Interface substitutions in a minibinder against a BLUF domain-containing protein

The target was the BLUF domain-containing protein of Acinetobacter shaoyimingii.

Target sequence: MLYQFCYCSTASTKPPEIFDDLRSILTEAYHFNHYHEISGVLYYADGYFFQCVEGEKQHLDQLVEKLKKDQRHKDLKFYGFKIIAERNFAAWKMKYVARHSEIKTYLSDLGFDSFNLNDLDDDAIDILLDILIKADDQPLKSPD

Starting minibinder: MSERFRELARKYPREWEEFKEYFREAIREGDLKKLISAAIRIFRDLEDGEEFLAAVVNEFQKN

A model of the two together, with the target as the first chain:
């Protein structure tokens, strides 16, 4: 049975130190997710993380415990688990998205200056995930 | 390469020219940490540096 969970958090460091944390986070996440057949996405902008991961419940439970102990972020907010029919991020062990203008606009329309101001409901999470799924694949204009 | 990755490489051709051999080596060796280290050194001070790092990391996973 395939599960999904999302969370947001506050990065513990700021530029330029955040790049050292991103290097270790992305490297560790790639290898952990590869080993445990987890797929997902990490979004970073303006000091905040949002992550969605997909996989078997037991492996996602392990990841949750790692996230709770991880000193590279704080103020974790978990949006819970849900059952999904198919992977949204199957091509990536950890898709990485940063400073995406459409995401920033969407969150601003919801009244957030950051991910941590208000709870995201299921509909808002679905819209955010759709933007994250399509990041890097959308043409700017056709034709240019 | 993704569309966004190509756009960024065209916008920053000097940085891409410096980076591309590191990219090829990291793909050949399967070494994501090496790739990210080079990307940070070359791209982090650019206006789009964070996006470029993201595009590079995602492209690595496609290989």
């Amino acid at each position: 049975m395939l599960y999904q969970f999302c969370y947001c958090s506050t990065a513990s460091t700021k530029p330029p130190e955040i790049f050292d944390d991103l290097r270790s986070i992305l490297t560790e996440a790639y290898h952990f997710n590869h080993y445990h057949e987890i797929s997902g996405v990490l979004y970073y902008a303006d000091g905040y993380f949002f992550q969605c991961v997909e996989g078997e419940k037991q492996h996602l439970d392990q990841l949750v415990e790692k996230l709770k102990k991880d000193q590279r972020h704080k103020d974790l907010k978990f949006y819970g688990f849900k059952i999904i029919a198919e992977r949204n991020f199957a091509a990536w062990k950890m898709k990485y998205v940063a400073r995406h203008s459409e995401i920033k606009t969407y969150l601003s329309d919801l009244g957030f200056d950051s991910f941590n101001l208000n709870d995201l409901d299921d509909d808002a999470i679905d819209i955010l995930l759709d933007i994250l799924i399509k990041a890097d694949d959308q043409p700017l204009k056709s034709p240019d | 390469m993704s569309e966004r990755f190509r756009e960024l490489a065209r916008k920053y051709p000097r940085e891409w020219e410096e980076f591309k051999e590191y990219f090829r080596e990291a793909i050949r060796e399967g070494d994501l940490k090496k790739l990210i280290s080079a990307a940070i050194r070359i791209f982090r001070d650019l206006e789009d540096g964070e996006e470029f790092l993201a595009a590079v990391v995602n492209e690595f996973q496609k290989n």

Binding was never measured, and all structures and outcomes described here are computed predictions.

Compared with the starting design, L32F/R41D/E50L/K62R was predicted to bind more strongly. Phe32, in binder helix 3, reached target Leu26 and Thr27 as well as Tyr30, while Asp41 formed a new salt bridge with target Arg23. In helix 4, Leu50 gave up a salt bridge to target Arg99 but packed against that residue, Phe19 and Tyr44, and Arg62 moved from target Trp92 to Asp137. Broader nonpolar contact and better charge pairing probably both helped, although no substitution was isolated. All four entered the baseline, the running best from which variants were made.

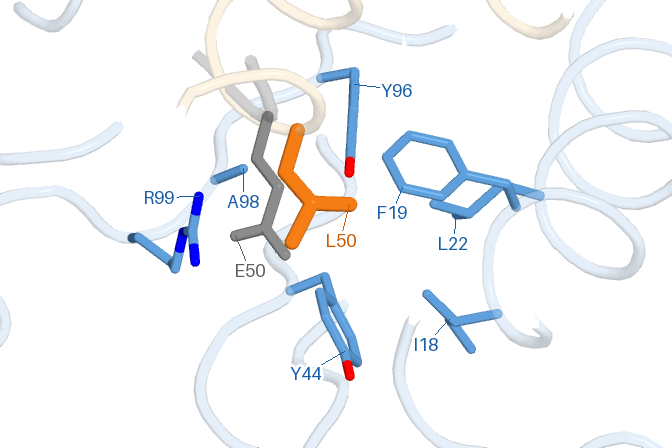
E50L is shown near target Phe19, Tyr44 and Arg99, with the old side chain gray, the new one orange and target residues blue. Here and below, any dashes link polar atoms that lie close in one sampled model; the text counts only contacts that most of the models share.

The predicted consequence of E3D/R44M/E47Q/L50I was a large loss in complex formation. Met44 still touched target Phe19 but lacked the arginine's salt bridge to Asp20 and hydrogen bond to the Pro16 backbone. Gln47 lost a loop hydrogen bond to target Arg99, and binder Leu53 left target Phe19 and Leu22, perhaps because the β-branched Ile50 altered nearby packing. The variant was discarded.

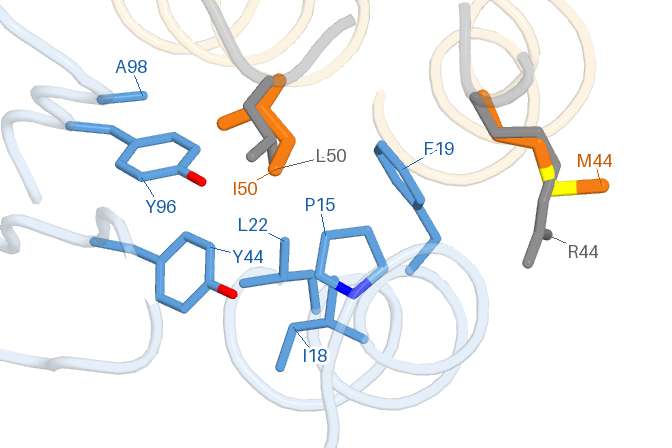
L50I and R44M are shown with target Phe19, Leu22 and Tyr44.

With S2D/I40F/L50Y/E51R in place, the binder was expected to hold the target far more loosely. Phe40 added contact with target Leu22, but Tyr50 lost target Phe19 and Tyr44, and binder Phe32 and Ile36 parted from target Leu26. Reversing the charge at position 51 removed its salt bridge to target Arg99. Crowding and repulsion may both have contributed.

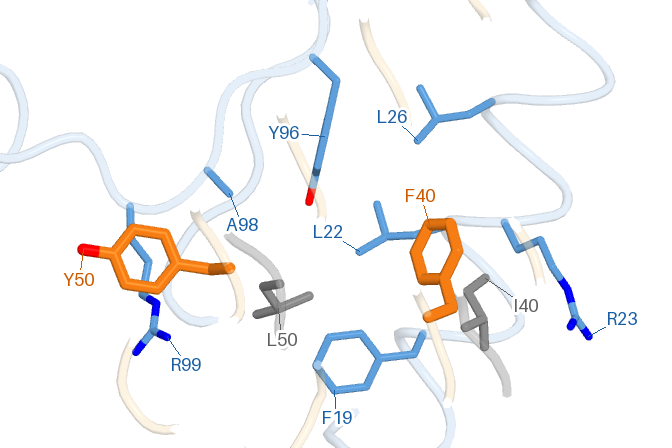
L50Y and I40F appear beside target Phe19, Leu22 and Arg99.

The binder bearing D48P/L50Y/R62Q underperformed the baseline in the predictions. Here Tyr50 kept the leucine's partners and added target Ile18 and Leu22, so more packing did not ensure a better design. Gln62 hydrogen-bonded to the target backbone at Ala91 instead of Asp137. That exchange, or a loop stiffened by Pro48, could have been costly.

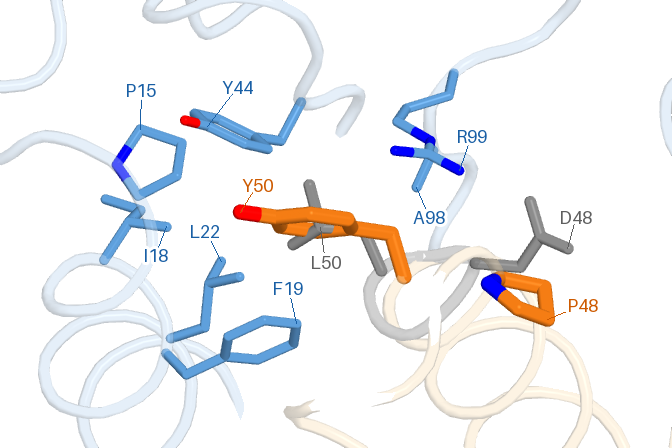
L50Y and D48P are drawn with target Ile18, Phe19, Tyr44 and Arg99.

Predicted affinity fell sharply for E3N/F32Y/R44M/G49A. Tyr32 retained the phenylalanine's contacts, and Ala49 settled against target Phe19. Met44, however, again forfeited the polar links to target Pro16 and Asp20, and binder Leu53 again left target Phe19 and Leu22. The recurrence suggested a role for binder Arg44 without proving it.

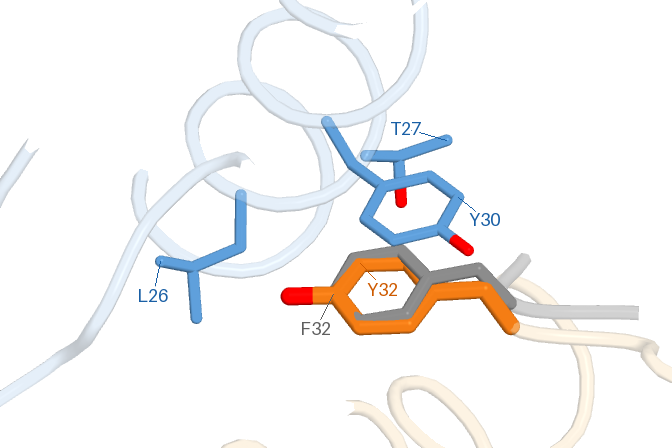
F32Y is shown against target Leu26, Thr27 and Tyr30.

S2R/L53W/Q61F was a large computed regression from the baseline and yielded no reliable bound arrangement. Binder Leu53 had sat among target Phe19, Leu22, Leu26 and Tyr96, where tryptophan may have been too large. Binder Gln61 had hydrogen-bonded to the backbone of target Lys93 and Met94, which a phenylalanine side chain cannot do.

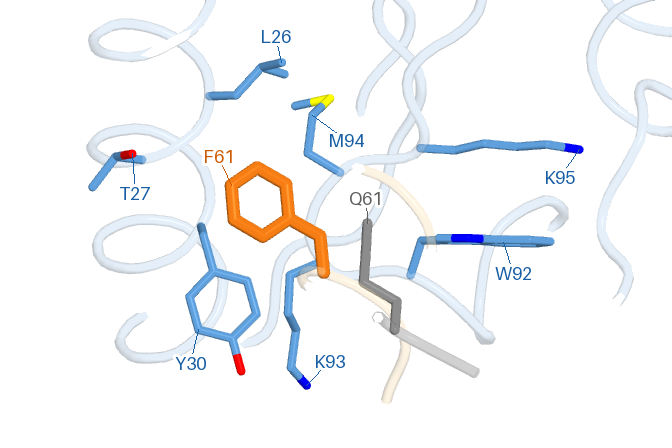
Q61F is shown with target Tyr30, Trp92, Lys93 and Met94.

Relative to the baseline, modelled binding of E3R/L50E/E51D was weaker. Asp51 preserved the salt bridge to target Arg99, but Glu50 packed only against target Phe19, losing Tyr44 and Arg99, and binder Leu53 lost target Leu22. This was consistent with a carboxylate suiting that partly aromatic surface less well than leucine.

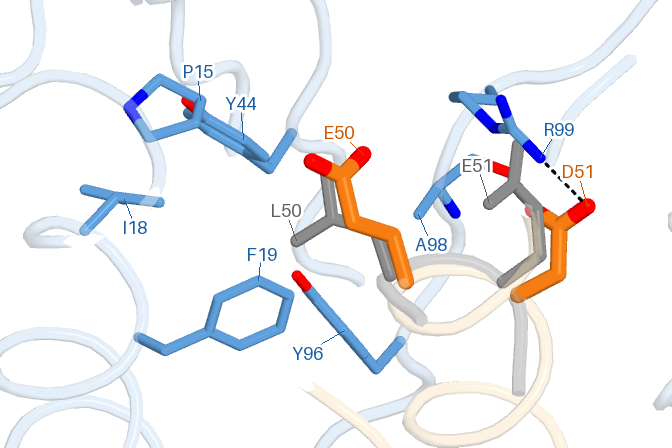
L50E and E51D appear near target Phe19, Tyr44 and Arg99.

For F32W/A54Q/N58L/R62M, the computed effect on complex formation was a severe loss. The binder could not be placed with confidence, leaving only the old contacts as clues. Leucine lacks the amide with which binder Asn58 had bonded to target Asp136 and the Tyr96 backbone, and the larger Trp32 and Gln54 may have fitted poorly.

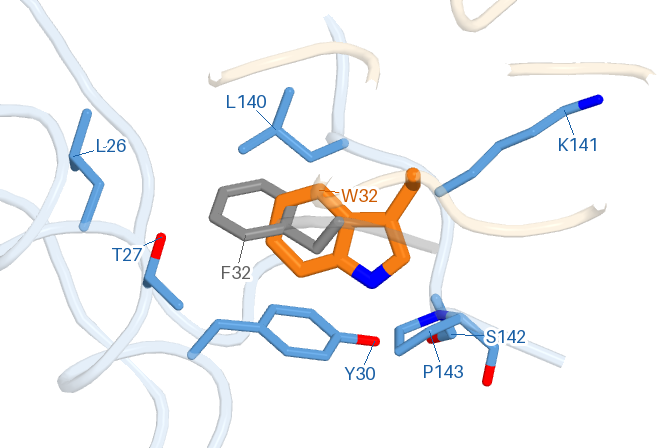
F32W is drawn beside target Leu26, Thr27 and Tyr30.

Once Y22K/F32L/D41R/Q61N was introduced, the binder was predicted to bind more loosely. The reversions at positions 32 and 41 removed packing against target Leu26 and Thr27 and the salt bridge to target Arg23, respectively. The shorter Asn61 bonded to the backbone of target Met94 but no longer Lys93. New contacts between binder helix 1 and target Pro139 and Leu140 evidently did not compensate.

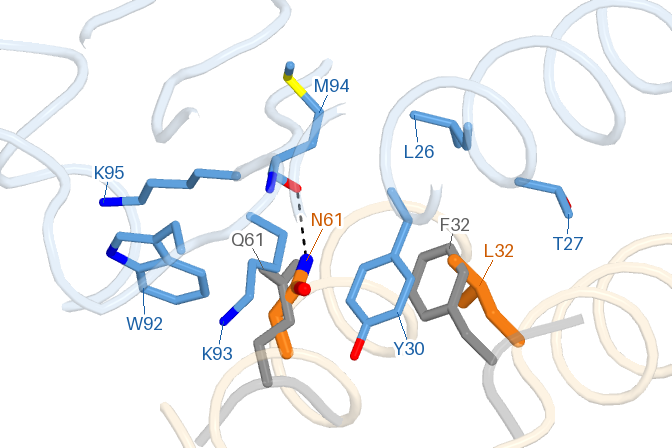
Q61N and F32L are shown with target Tyr30, Lys93 and Met94.

The binder carrying S2G/E3K/A54L fell short of the baseline in predicted binding. Leu54 kept the alanine's contact with target Tyr96 and added Leu26, but binder Glu47 and Leu50 lost their contacts with target Arg99. Extra bulk may have displaced the start of helix 4, although the mixed changes gave no clear explanation.

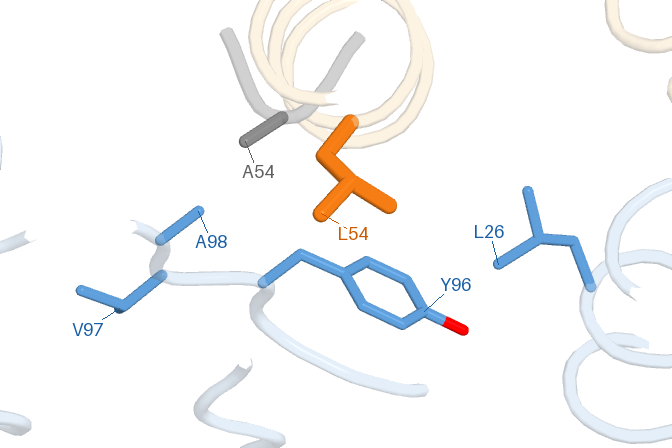
A54L appears with target Leu26 and Tyr96.

Predicted affinity dropped steeply for K33T/R44I/N58Q, and no dependable complex emerged. Isoleucine could not reproduce the salt bridge from binder Arg44 to target Asp20. Gln58 retained an amide, but its extra methylene may have spoiled the hydrogen bond to the backbone of target Tyr96.

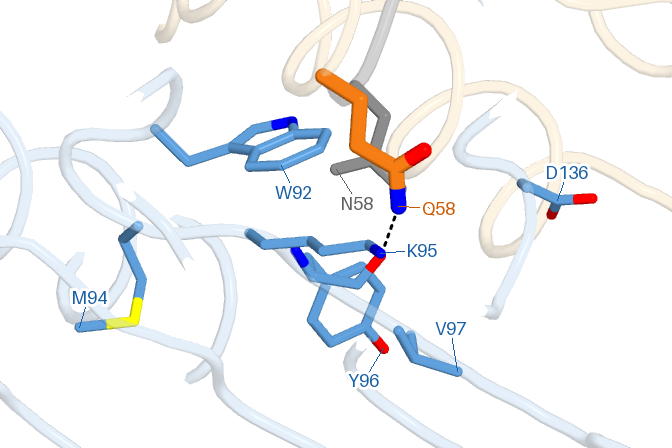
N58Q is shown near target Trp92, Tyr96 and Asp136.

R44F/L50P/R62Q marked a major regression in modelled binding. Phe44 kept only the contact with target Phe19, while Pro50 merely grazed target Ala98 and Arg99. Proline lacks a backbone amide hydrogen and the reach of leucine, and may have disturbed helix 4, where Leu53 lost target Phe19 and Leu22.

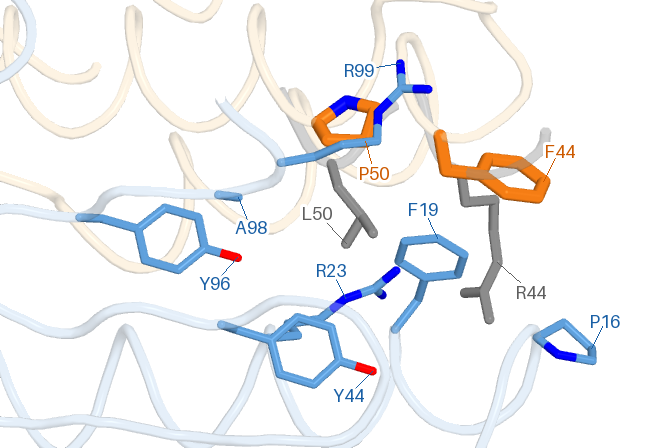
L50P and R44F are drawn with target Pro16, Phe19 and Arg99.

Against the baseline, E3R/I36V/S37D was predicted to bind more strongly. Binder Ser37 had hydrogen-bonded to target Arg23, whereas Asp37 combined a backbone hydrogen bond with packing and a salt bridge, joining binder Asp41 around the same arginine. Val36 lost target Leu26 and Arg3 made no lasting contact, so the added charge pairing was the likeliest, though unisolated, cause. This variant became the baseline.

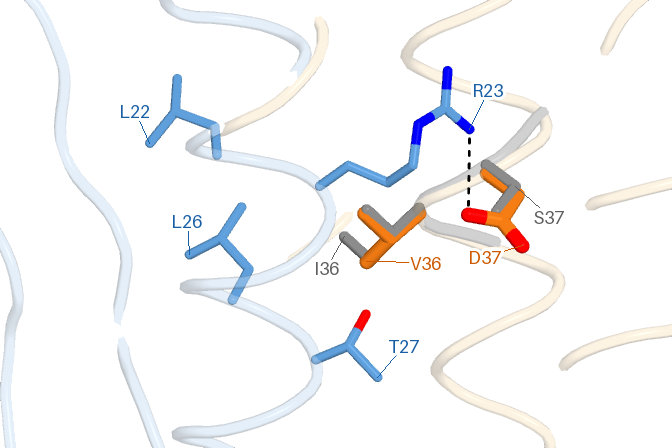
I36V and S37D are shown beside target Arg23 and Leu26.

S2H/F32S/A54R/N58E brought a large predicted loss in complex formation, with no trustworthy placement of the binder. Ser32 removed the ring that had covered target Leu26, Thr27 and Tyr30. Arg54 and Glu58 put longer, charged side chains where small, neutral ones had met target Tyr96, plausibly obstructing a close approach.

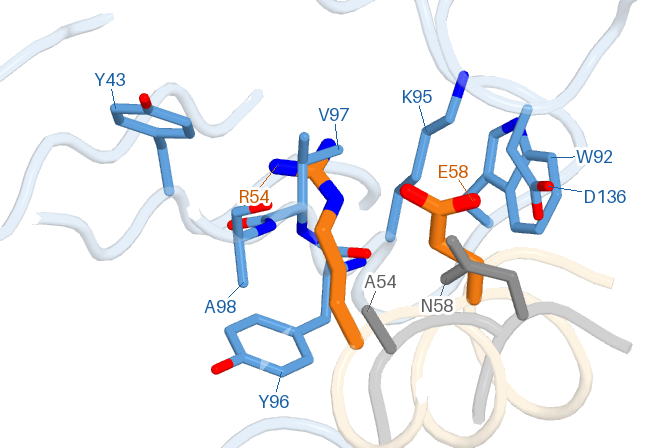
A54R and N58E, laid onto the earlier design's pose, are shown with target Trp92 and Tyr96.

With M1A/V36N/D41W/Q61G, the binder was expected to bind far more loosely, and its position was again uncertain. Trp41 eliminated a charge partner of target Arg23. Gly61 removed a side chain that had packed against target Tyr30 and Trp92 and bonded to the target backbone, and it may also have destabilized helix 4.

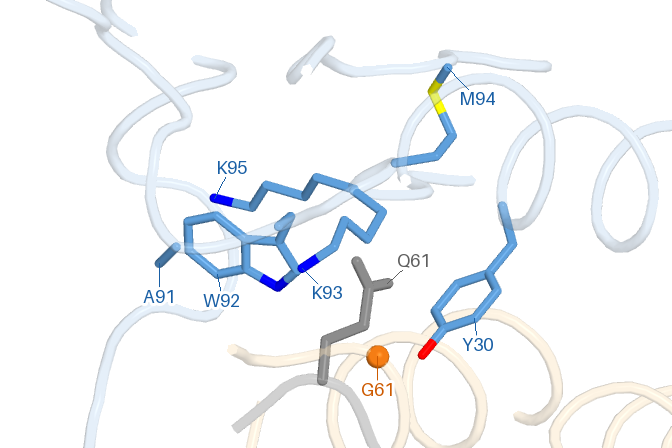
Q61G appears with target Tyr30, Trp92, Lys93 and Met94.

The binder bearing R4N/R6L/F60Q did worse than the baseline in the predictions. Where Arg4 had only brushed target Asp136, Asn4 hydrogen-bonded to the target backbone at Ala135, Asp136 and Gln138. Position 6 stayed off the interface and position 60 remained marginal. Although binder Asn58 traded target Trp92 for Lys95, the contacts did not readily explain the decline.

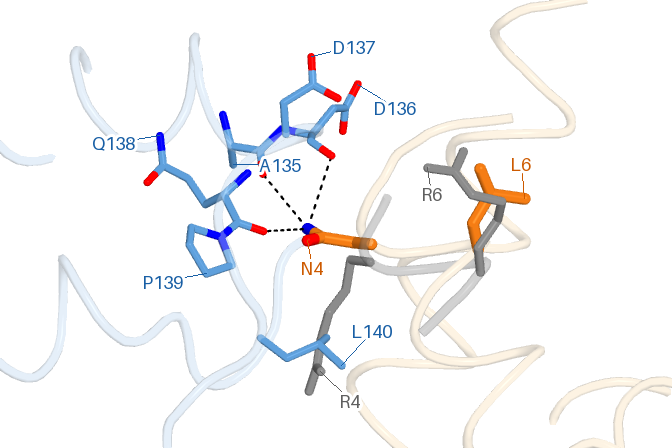
R4N and R6L are drawn with target Ala135, Asp136, Gln138 and Leu140.

Predicted affinity went down greatly for R4Y/L53Y/F60V. The binder shifted on the target, Tyr53 lacked the leucine's contact with target Leu22, and binder Phe32 and Val36 lost packing along the target helix. As with the earlier tryptophan, a large aromatic residue at position 53 may have been hard to accommodate.

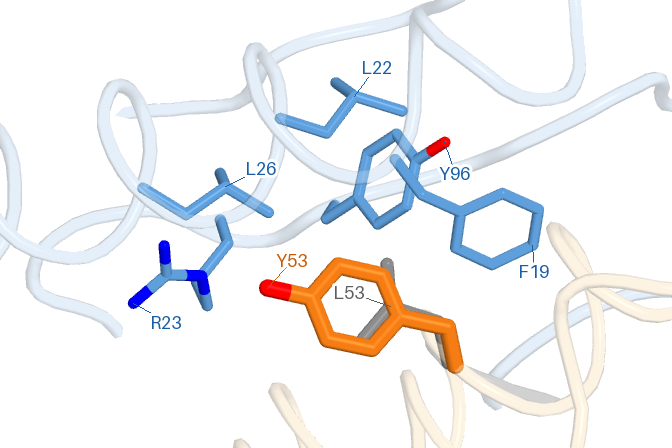
L53Y is shown among target Phe19, Leu22, Leu26 and Tyr96.

M1K/D37E/D41L was a predicted step back from the baseline. Glu37 touched target Arg23 without forming a salt bridge, and Leu41 made no stable target contact. Both aspartate pairings were thus lost, and the behavior of Glu37 suggested that side-chain length mattered as well as charge.

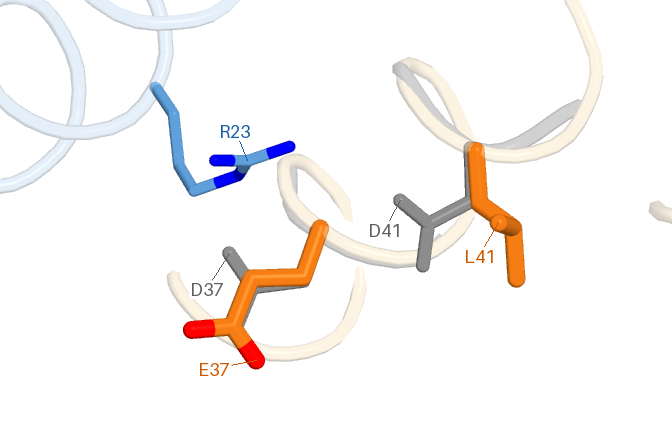
D37E and D41L are shown with target Arg23.

The best design overall combined L32F/R41D/E50L/K62R with E3R/I36V/S37D. It had a confidently modelled interface and was predicted to bind far better than the starting design.

Final sequence: MSRRFRELARKYPREWEEFKEYFREAIREGDFKKLVDAAIDIFRDLEDGLEFLAAVVNEFQRN

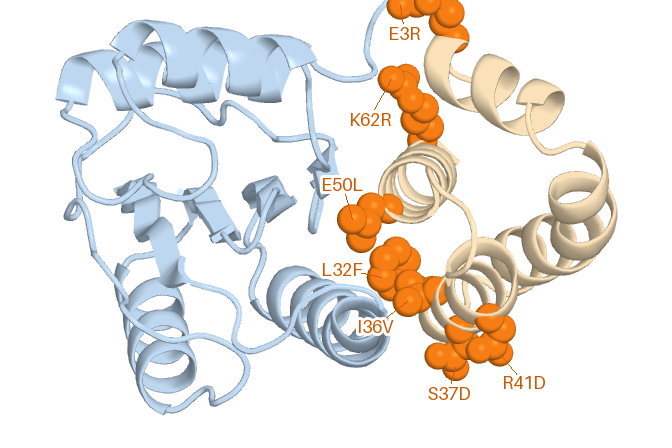
The final complex is shown with the target pale blue, the binder pale orange and the side chains that differ from the start as orange spheres.

The predictions favored an interface carried by binder helices 3 and 4, although preferences at single positions were inferred from grouped substitutions. Its nonpolar center placed Phe32 against target Leu26, Thr27 and Tyr30, gathered Ile40, Leu50 and Leu53 around target Phe19, and kept a small Ala54 beside target Tyr96. Around it, the favored charges were Asp37 and Asp41 for target Arg23, Arg44 for target Asp20, Glu51 for target Arg99 and Arg62 for target Asp137. The amides of binder Asn58 and Gln61 matched the target backbone at Tyr96 and at Lys93 and Met94, respectively. The predictions disfavored variants that enlarged binder positions 53 or 54, replaced Phe32 or Leu50, broke these charge pairs, or removed or resized either amide, even when contacts were gained elsewhere.